Side-chain replacements in a nanobody against a bacterial PTS EIIA domain

The target is a bacterial PTS EIIA type-2 domain-containing protein, from a family known for relaying phosphoryl groups during sugar uptake. The site combines helices, a strand and loops, offering charged side chains, hydrophobic surface and exposed backbone. All structures and binding effects described here are computed, with none measured.

Target sequence: MKIADFLSKDCIKIGLTSKSKKDVLEEMVDVLAAAGKIKDKKKVLEALMEREELGSTGIGQGVAIPHGKTDEVGEIVAAFGLSKDGVGFDTLDGDPVNIFFLLLAPHNASGIHLKSLAKISGLLKDKYFRKALSGCHKAEDVLGVISSEEKLKT

Starting nanobody: EVQLVESGGGLVQPGGSLRLSCAASGFTFEDRTMSWVRQAPGKGLEWIGRILDFGLADYNPSLKSLVTISRDNSKNTLYLQMNSLRAEDTATYYCATPYFGFGGPVLAYWGQGTTVTVSS

The two are predicted to dock like this:
């Protein structure tokens, strides 16, 4: 499974402007809605916030992987966002988050959902990968950086 | 109701290894971040690490080389593997699950603990 199978360039936003956990999740949900990936933004935001309440998905070093299960999607869907200023996200290291990789899956795809999250988090452990992502200026750059990193891990 | 029950503690010689288990019930284990915490006799709580629902674990830097946290979502069980144990690792070990609710700080659920004694 390649990340580009569930991350469209239309779901990539370089220049998130939100300053809080709820606002940044809502901003990313808006990206998904504008790309035609979801219809009911409130249900999707609710799923993401419910998961956050069970332990922050901020994984440290400026990265968060917000995720949730919802039948508002028929298959796994992702969004990617960069915040220049960073967002307080209740991370263990206390640092703001600059890189957001959001993942949604229908309830019947829980196994694939967890495997995809593990893959994404494994890639994001590499500081050179994070630096390459942070240097992207357009959505195509993000997809190129991800594709290159997946080939290195094959 | 939420229950966390630790087991696997006991007496172990210095340099030995031990695996602790935490059986969880009363909530959807596969969706939750889980943590391990310990308390040595006469000391405060020391955070060991946490593991997210998808298996990413983060550790207290001072313990990182000694411990591994894992989970088996099919068994609703959290594990702590400890290696190269020393006398200073003597403590009561707790599993816990933090909760970030609106309007305030973490509401944490804790187990009763399991005691590990490292002695020659």
């Amino acid at each position: 499974m390649k990340i580009a199978d569930f991350l469209s360039k239309d779901c990539i936003k370089i220049g998130l402007t939100s300053k809080s956990k709820k606002d940044v999740l809502e901003e990313m949900v808006d990206v998904l809605a504008a790309a035609g990936k979801i219809k009911d933004k409130k249900k999707v935001l609710e799923a993401l916030m419910e998961r956050e309440e069970l332990g922050s998905t901020g994984i440290g070093q400026g990265v968060a992987i917000p995720h949730g299960k919802t039948d508002e999607v028929g298959e796994i869907v992702a969004a990617f966002g960069l915040s220049k200023d960073g967002v307080g996200f209740d991370t263990l290291d206390g640092d703001p988050v600059n890189i957001f990789f959001l993942l949604l899956a229908p309830h019947n795809a829980s196994g694939i959902h967890l495997k995809s999250l593990a893959k994404i988090s494994g890639l994001l452990k590499d500081k050179y990968f994070r630096k390459a992502l942070s240097g992207c200026h357009k959505a195509e750059d993000v997809l190129g950086v991800i594709s290159s990193e997946e080939k290195l891990k094959t | 109701e939420v229950q966390l029950v630790e087991s696997g503690g006991g007496l172990v010689q210095p340099g030995g290894s031990l695996r602790l288990s935490c059986a969880a019930s009363g909530f959807t284990f596969e969706d939750r971040t889980m943590s391990w915490v310990r308390q040595a006799p006469g000391k405060g709580l020391e955070w060991i690490g946490r593991i997210l629902d998808f298996g990413l674990a983060d550790y207290n830097p001072s313990l990182k080389s000694l411990v591994t946290i894992s989970r088996d979502n099919s068994k609703n069980t959290l594990y702590l593997q400890m290696n190269s144990l020393r006398a200073e690792d003597t403590a009561t070990y707790y599993c816990a699950t933090p909760y970030f609710g609106f309007g305030g700080p973490v509401l944490a659920y804790w187990g009763q603990g399991t005691t590990v004694t490292v002695s020659s």

Numbering runs sequentially along each chain and follows no antibody scheme. Every replacement is made in the binder and judged against the parent sequence, meaning the best design so far.

With glutamine in place of Asp58, in CDR2, predicted affinity is essentially unchanged. The aspartate rests against target Leu92. Glutamine keeps that contact, reaches target Ile59 and hydrogen-bonds to its backbone, but these additions bring no clear benefit, and the parent sequence stays.

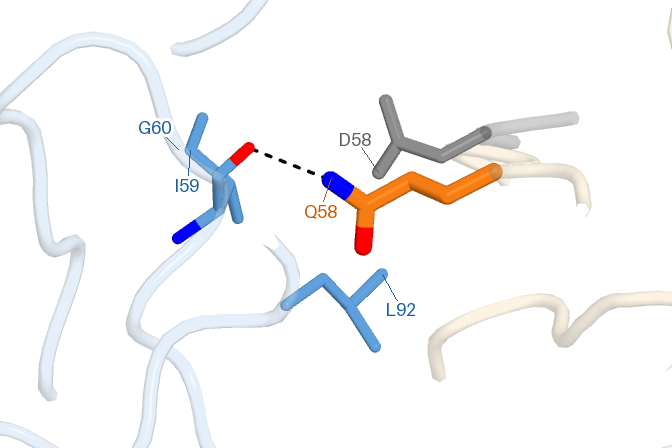
Glutamine (orange) in place of Asp58 (gray), with target Ile59, Gly60 and Leu92 in blue. Dashes in these pictures mark polar contacts in a single prediction; the discussion ignores those that don't recur across predictions.

Lysine in place of Arg32, in CDR1, probably makes a far worse binder, according to the prediction. Arginine lies against target Leu54, whereas the lysine variant cannot be placed reliably on the target. Conserving the charge is evidently not enough, and the old contact does not explain so large a loss.

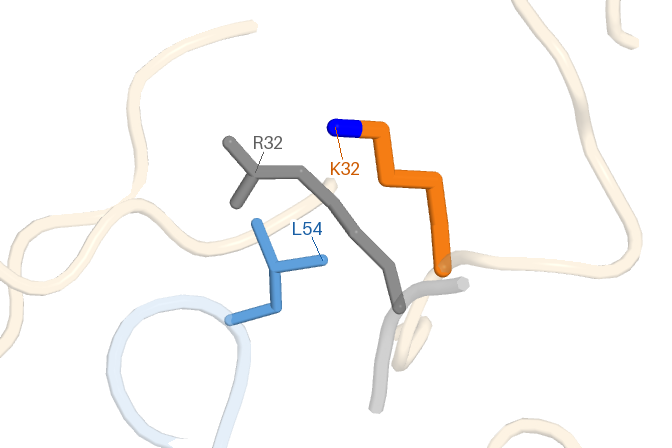
Lysine in place of Arg32, with target Leu54.

For phenylalanine in place of Leu52, in CDR2, the computed call is that binding is flat. Leucine only grazes target Arg51, Ser56, Thr57 and Ile59. The ring settles against Thr57 and Ile59, and binder Phe54 also reaches Ile59, yet the closer fit yields no advantage. Leucine stays.

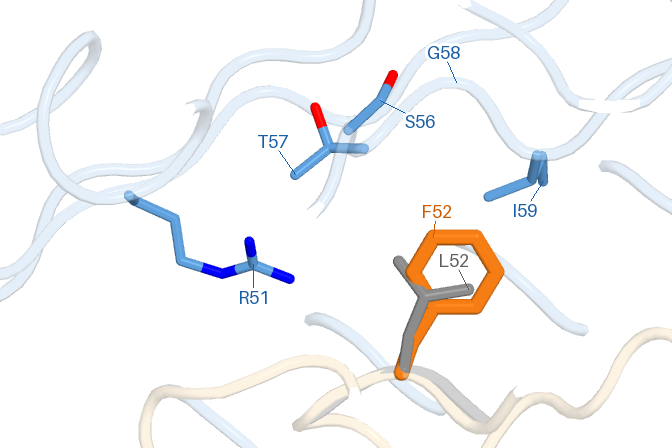
Phenylalanine in place of Leu52, with target Arg51, Ser56, Thr57 and Ile59.

With glycine in place of Phe100, in CDR3, the binder's modelled hold on the target is stronger. The ring's contact with target Glu53 gives way to a hydrogen bond between the two backbones, while binder Thr33 loses its contact with target Gly55. Shedding bulk may let the loop sit more comfortably beside this helix. This variant becomes the parent sequence.

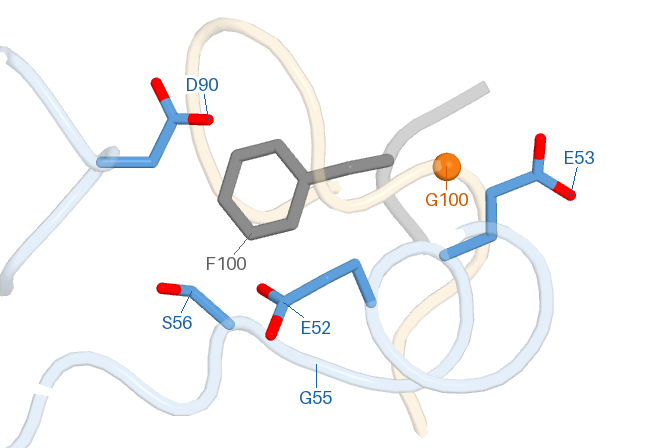
Glycine in place of Phe100, with target Glu52, Glu53, Gly55, Ser56 and Asp90.

Introduced into CDR2, isoleucine in place of Phe54 is a large setback for predicted binding. Phenylalanine nestles against target His67, Leu117 and Ser121, and with isoleucine no dependable complex emerges. Both are hydrophobic, so the patch seems to need the reach or flat shape of the ring.

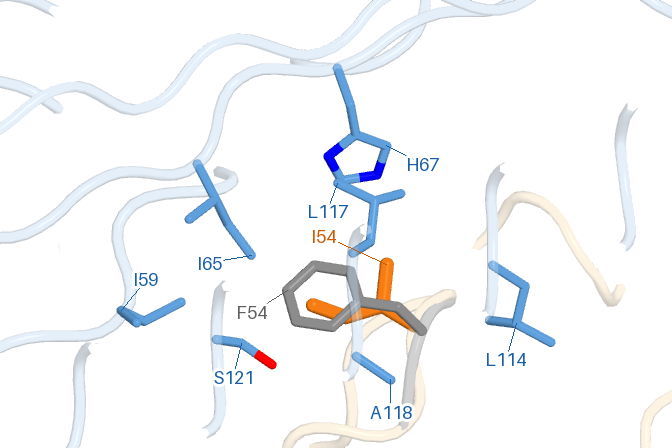
Isoleucine in place of Phe54, with target His67, Leu114, Leu117 and Ser121.

Expected affinity with leucine in place of Arg32 is about the same. Leucine keeps the contact with target Leu54, which binder Tyr99 now joins. Binder Thr33 regains target Gly55, while binder Gly100 loses its backbone bond. Position 32 apparently needs no charge, which leaves the lysine result unexplained. Arginine is retained.

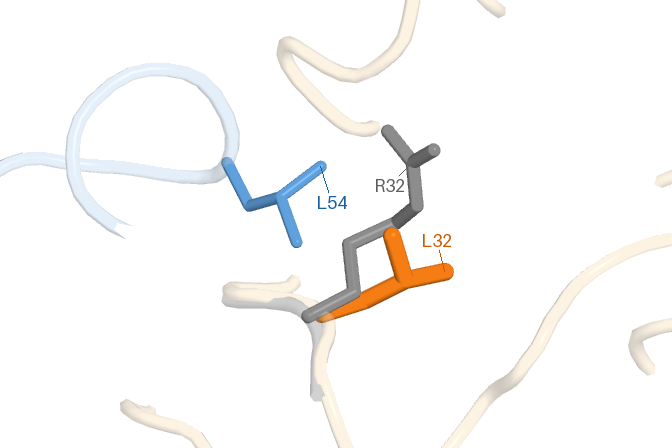
Leucine in place of Arg32, with target Leu54.

Proline in place of Phe54 is predicted to make a much worse binder. The ring that met target His67, Leu117 and Ser121 is gone, and the variant finds no convincing position. Proline probably cannot cover that surface, and may also distort the loop.

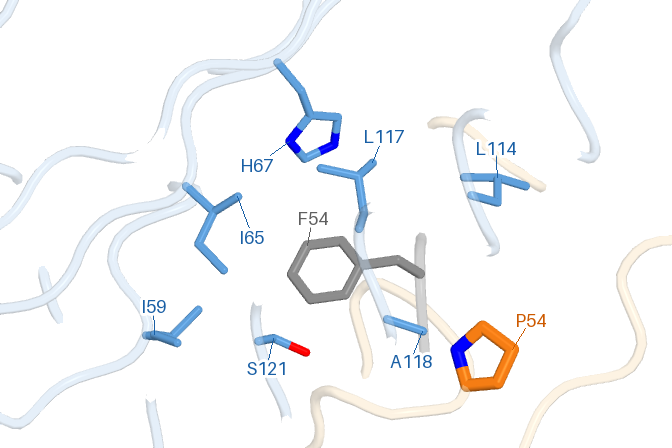
Proline in place of Phe54, laid onto the earlier design's pose, with target His67, Leu114, Leu117 and Ser121.

The call for glycine in place of Asp53, in CDR2, is that computed binding is sharply down. Aspartate forms a salt bridge with target Arg51, hydrogen-bonds to His67 and sits against His67 and Leu114. With glycine, the binder's placement becomes uncertain, suggesting that the carboxylate is an anchor.

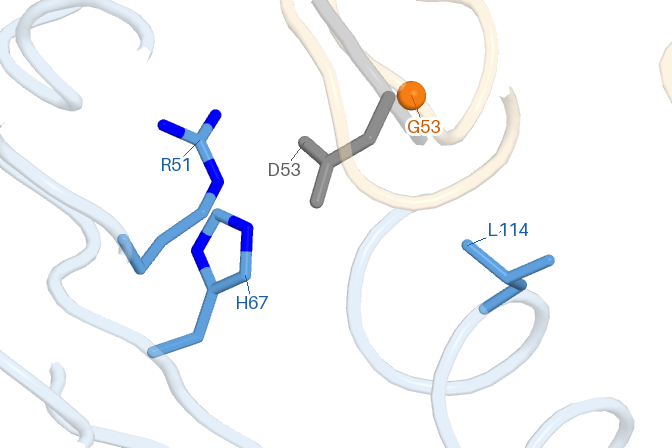
Glycine in place of Asp53, with target Arg51, His67 and Leu114.

In the variant with leucine in place of Tyr99, in CDR3, the predicted hold is much as before. Either side chain merely brushes target Glu53, so there seems little to gain or lose. Tyrosine stays.

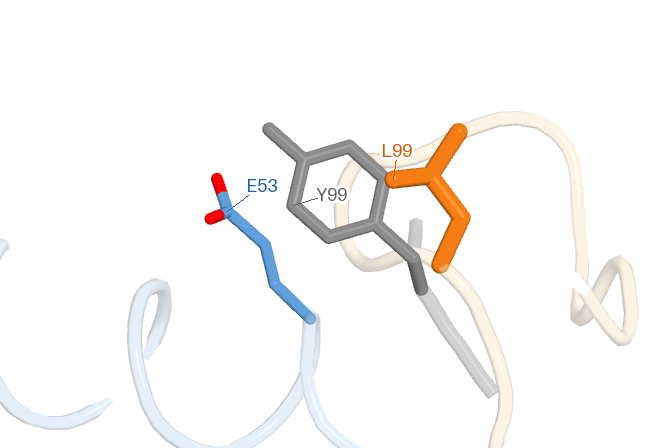
Leucine in place of Tyr99, with target Glu53.

Alanine in place of Gly100 is a neutral change for modelled binding. The backbone bond to target Glu53 fades to a glancing contact at no clear cost. The earlier gain here may therefore owe more to removing the ring than to making that bond. Glycine is kept.

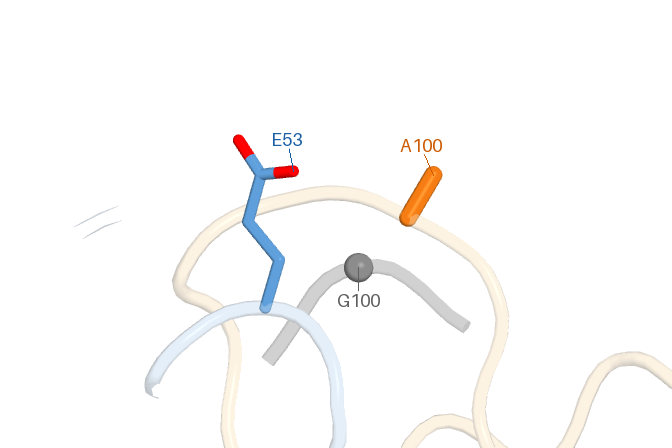
Alanine in place of Gly100, with target Glu53.

With asparagine in place of Pro105, in CDR3, predicted affinity improves. Proline has no lasting contact, whereas asparagine hydrogen-bonds to the backbone of target Asp90. Binder Gly104 also gains a backbone-to-backbone bond with target Gly55, and binder Tyr99 meets target Leu54. Trading a rigid ring for an amide plausibly both supplies a donor and frees the loop. This variant becomes the parent sequence.

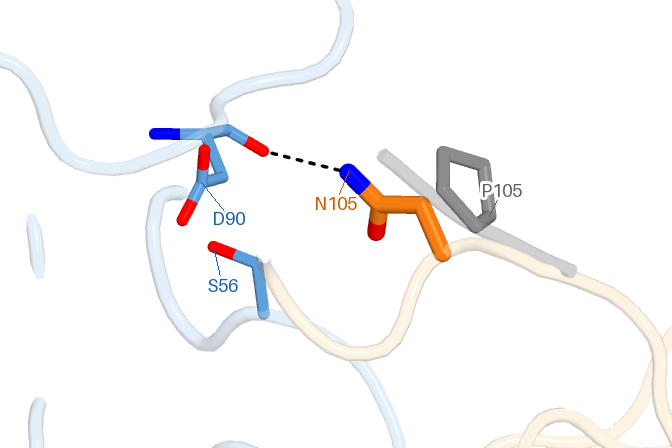
Asparagine in place of Pro105, with target Ser56 and Asp90.

Glycine in place of Phe102, also in CDR3, is expected to make a better binder. The phenylalanine has no consistent partner, and glycine only skims target Asp90. The new contacts arise elsewhere: the backbone of binder Gly103 hydrogen-bonds to target Lys21, binder Thr33 meets target Gly55, and binder Phe54 reaches target Leu114. The benefit thus looks indirect, perhaps from a less crowded loop. This replacement joins the parent sequence.

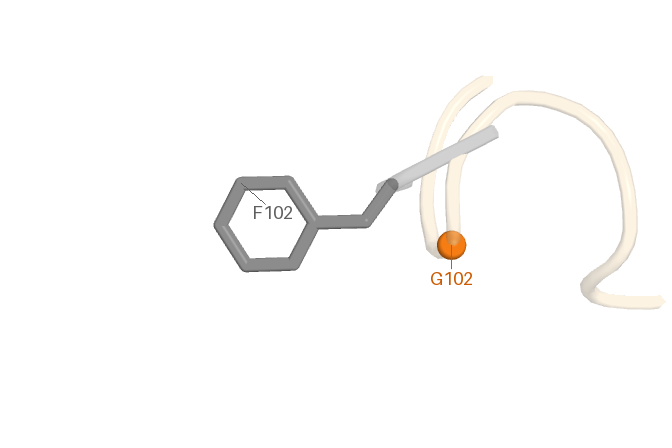
Glycine in place of Phe102, with no target residue near enough to be drawn.

For histidine in place of Glu30, in CDR1, the call is that predicted binding is down. Glutamate makes a salt bridge with target Lys69 and a hydrogen bond to Ser110. Histidine makes only faint contact with these and with target Leu114. Being mostly uncharged, it is probably a poor partner for the lysine.

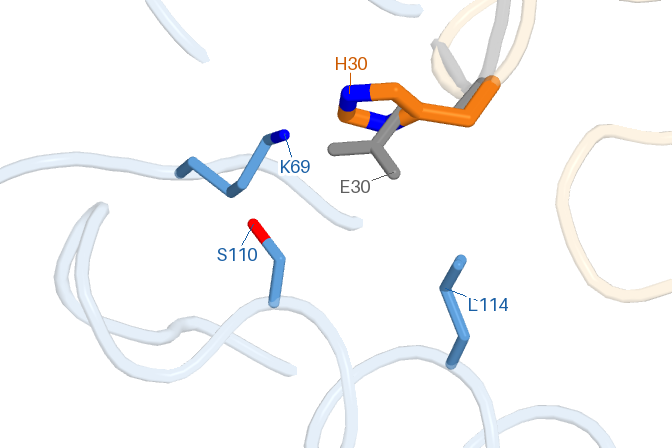
Histidine in place of Glu30, with target Lys69, Ser110 and Leu114.

With tyrosine in place of Asp58, the binder's computed hold is weaker. Tyrosine keeps the contact with target Leu92, leans on Ile59 and hydrogen-bonds to its backbone. However, binder Arg50 loses its bond to the backbone of target Ser56, and binder Gly103 loses its bond to target Lys21. Accommodating the large ring may disturb more than it adds.

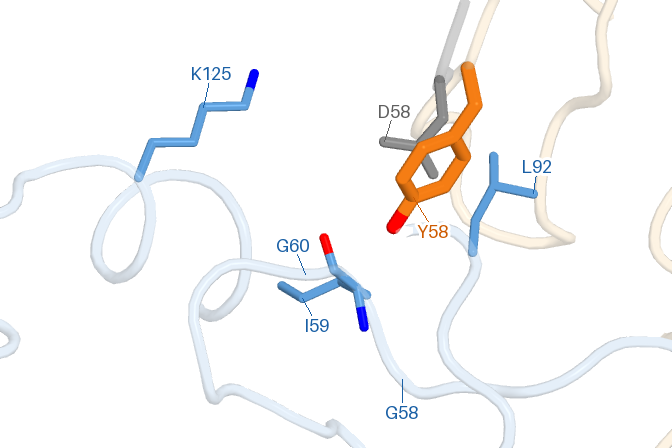
Tyrosine in place of Asp58, with target Ile59, Leu92 and Lys125.

Introduced into this binder, arginine in place of Phe54 is a severe setback for expected binding. The ring lies against target His67, Leu114, Leu117 and Ser121, and the arginine variant has no trustworthy bound structure. A charged group likely suits this largely nonpolar patch poorly.

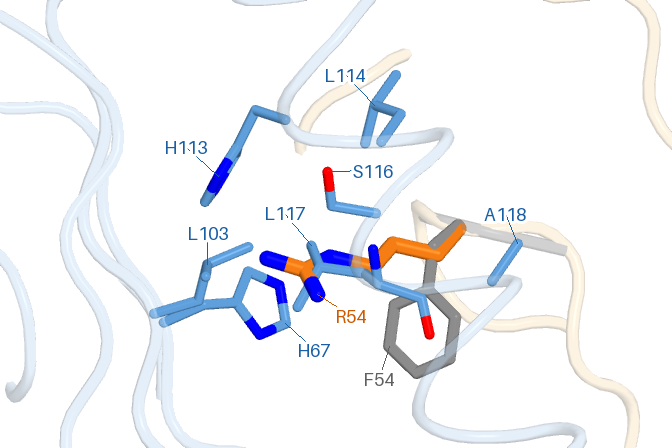
Arginine in place of Phe54, laid onto the earlier design's pose, with target His67, Leu114, Leu117 and Ala118.

Predicted affinity with glutamine in place of Asp53 is greatly reduced. Glutamine hydrogen-bonds to target Arg51 and His67 and still rests against His67 and Leu114, but the salt bridge is gone. Binder Phe54 also exchanges target Leu114 for Ala118. Together with the glycine result, this suggests that the negative charge itself matters.

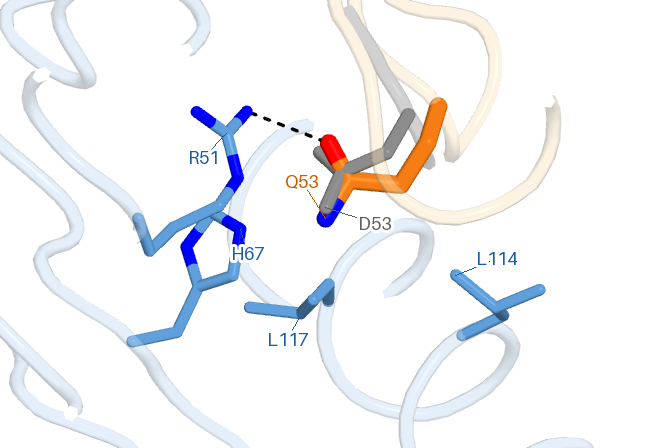
Glutamine in place of Asp53, with target Arg51, His67, Leu114 and Leu117.

Glutamine in place of Asp58, now in the parent sequence with the altered CDR3, is predicted to make a better binder. As before, it keeps target Leu92 and adds both contact with Ile59 and a hydrogen bond to its backbone. Unlike tyrosine, it costs no bonds elsewhere. Its own contacts do not explain why it was neutral earlier, though the changed CDR3 may matter. The replacement is kept.

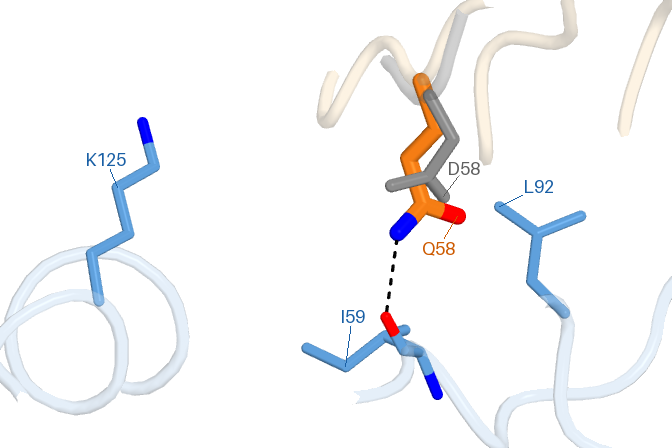
Glutamine in place of Asp58, with target Ile59, Leu92 and Lys125.

The best design overall carries glutamine in place of Asp58, glycine in place of both Phe100 and Phe102, and asparagine in place of Pro105. It is predicted to bind far better than the start, and its interface is modelled with confidence.

Final sequence: EVQLVESGGGLVQPGGSLRLSCAASGFTFEDRTMSWVRQAPGKGLEWIGRILDFGLAQYNPSLKSLVTISRDNSKNTLYLQMNSLRAEDTATYYCATPYGGGGGNVLAYWGQGTTVTVSS

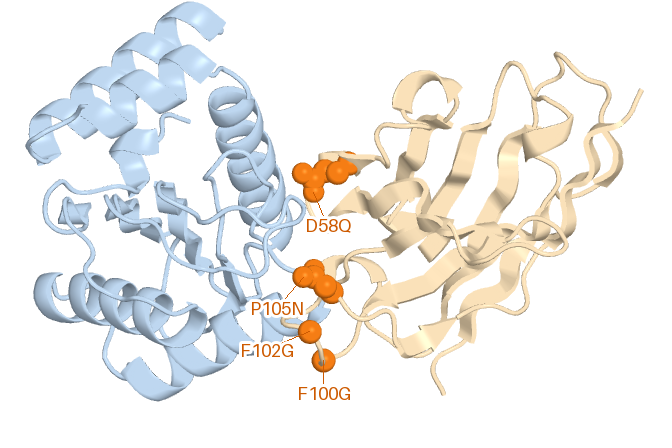
The whole final complex, with the target pale blue, the binder pale orange and the side chains that differ from the start as orange spheres.

Against this target, the predictions favor two CDR2 anchors: a negatively charged aspartate at 53, facing target Arg51 and His67, and a phenylalanine ring at 54, against target His67, Leu114, Leu117 and Ser121. They also favor an acidic residue at binder position 30 for target Lys69. In CDR3 they prefer small residues at 100 and 102 and asparagine at 105, in a loop that hydrogen-bonds to target Glu53, Lys21 and Asp90. With that loop present, glutamine at binder position 58 suits target Ile59 and Leu92.

The predictions argue against removing the binder's charge at 30 or 53, giving up the ring at 54, or placing tyrosine at 58. Position 32 accepts arginine or leucine but not lysine, and positions 52 and 99 tolerate the exchanges tried. Added contacts alone do not ensure better predicted binding, so each replacement is best judged in the sequence that will carry it.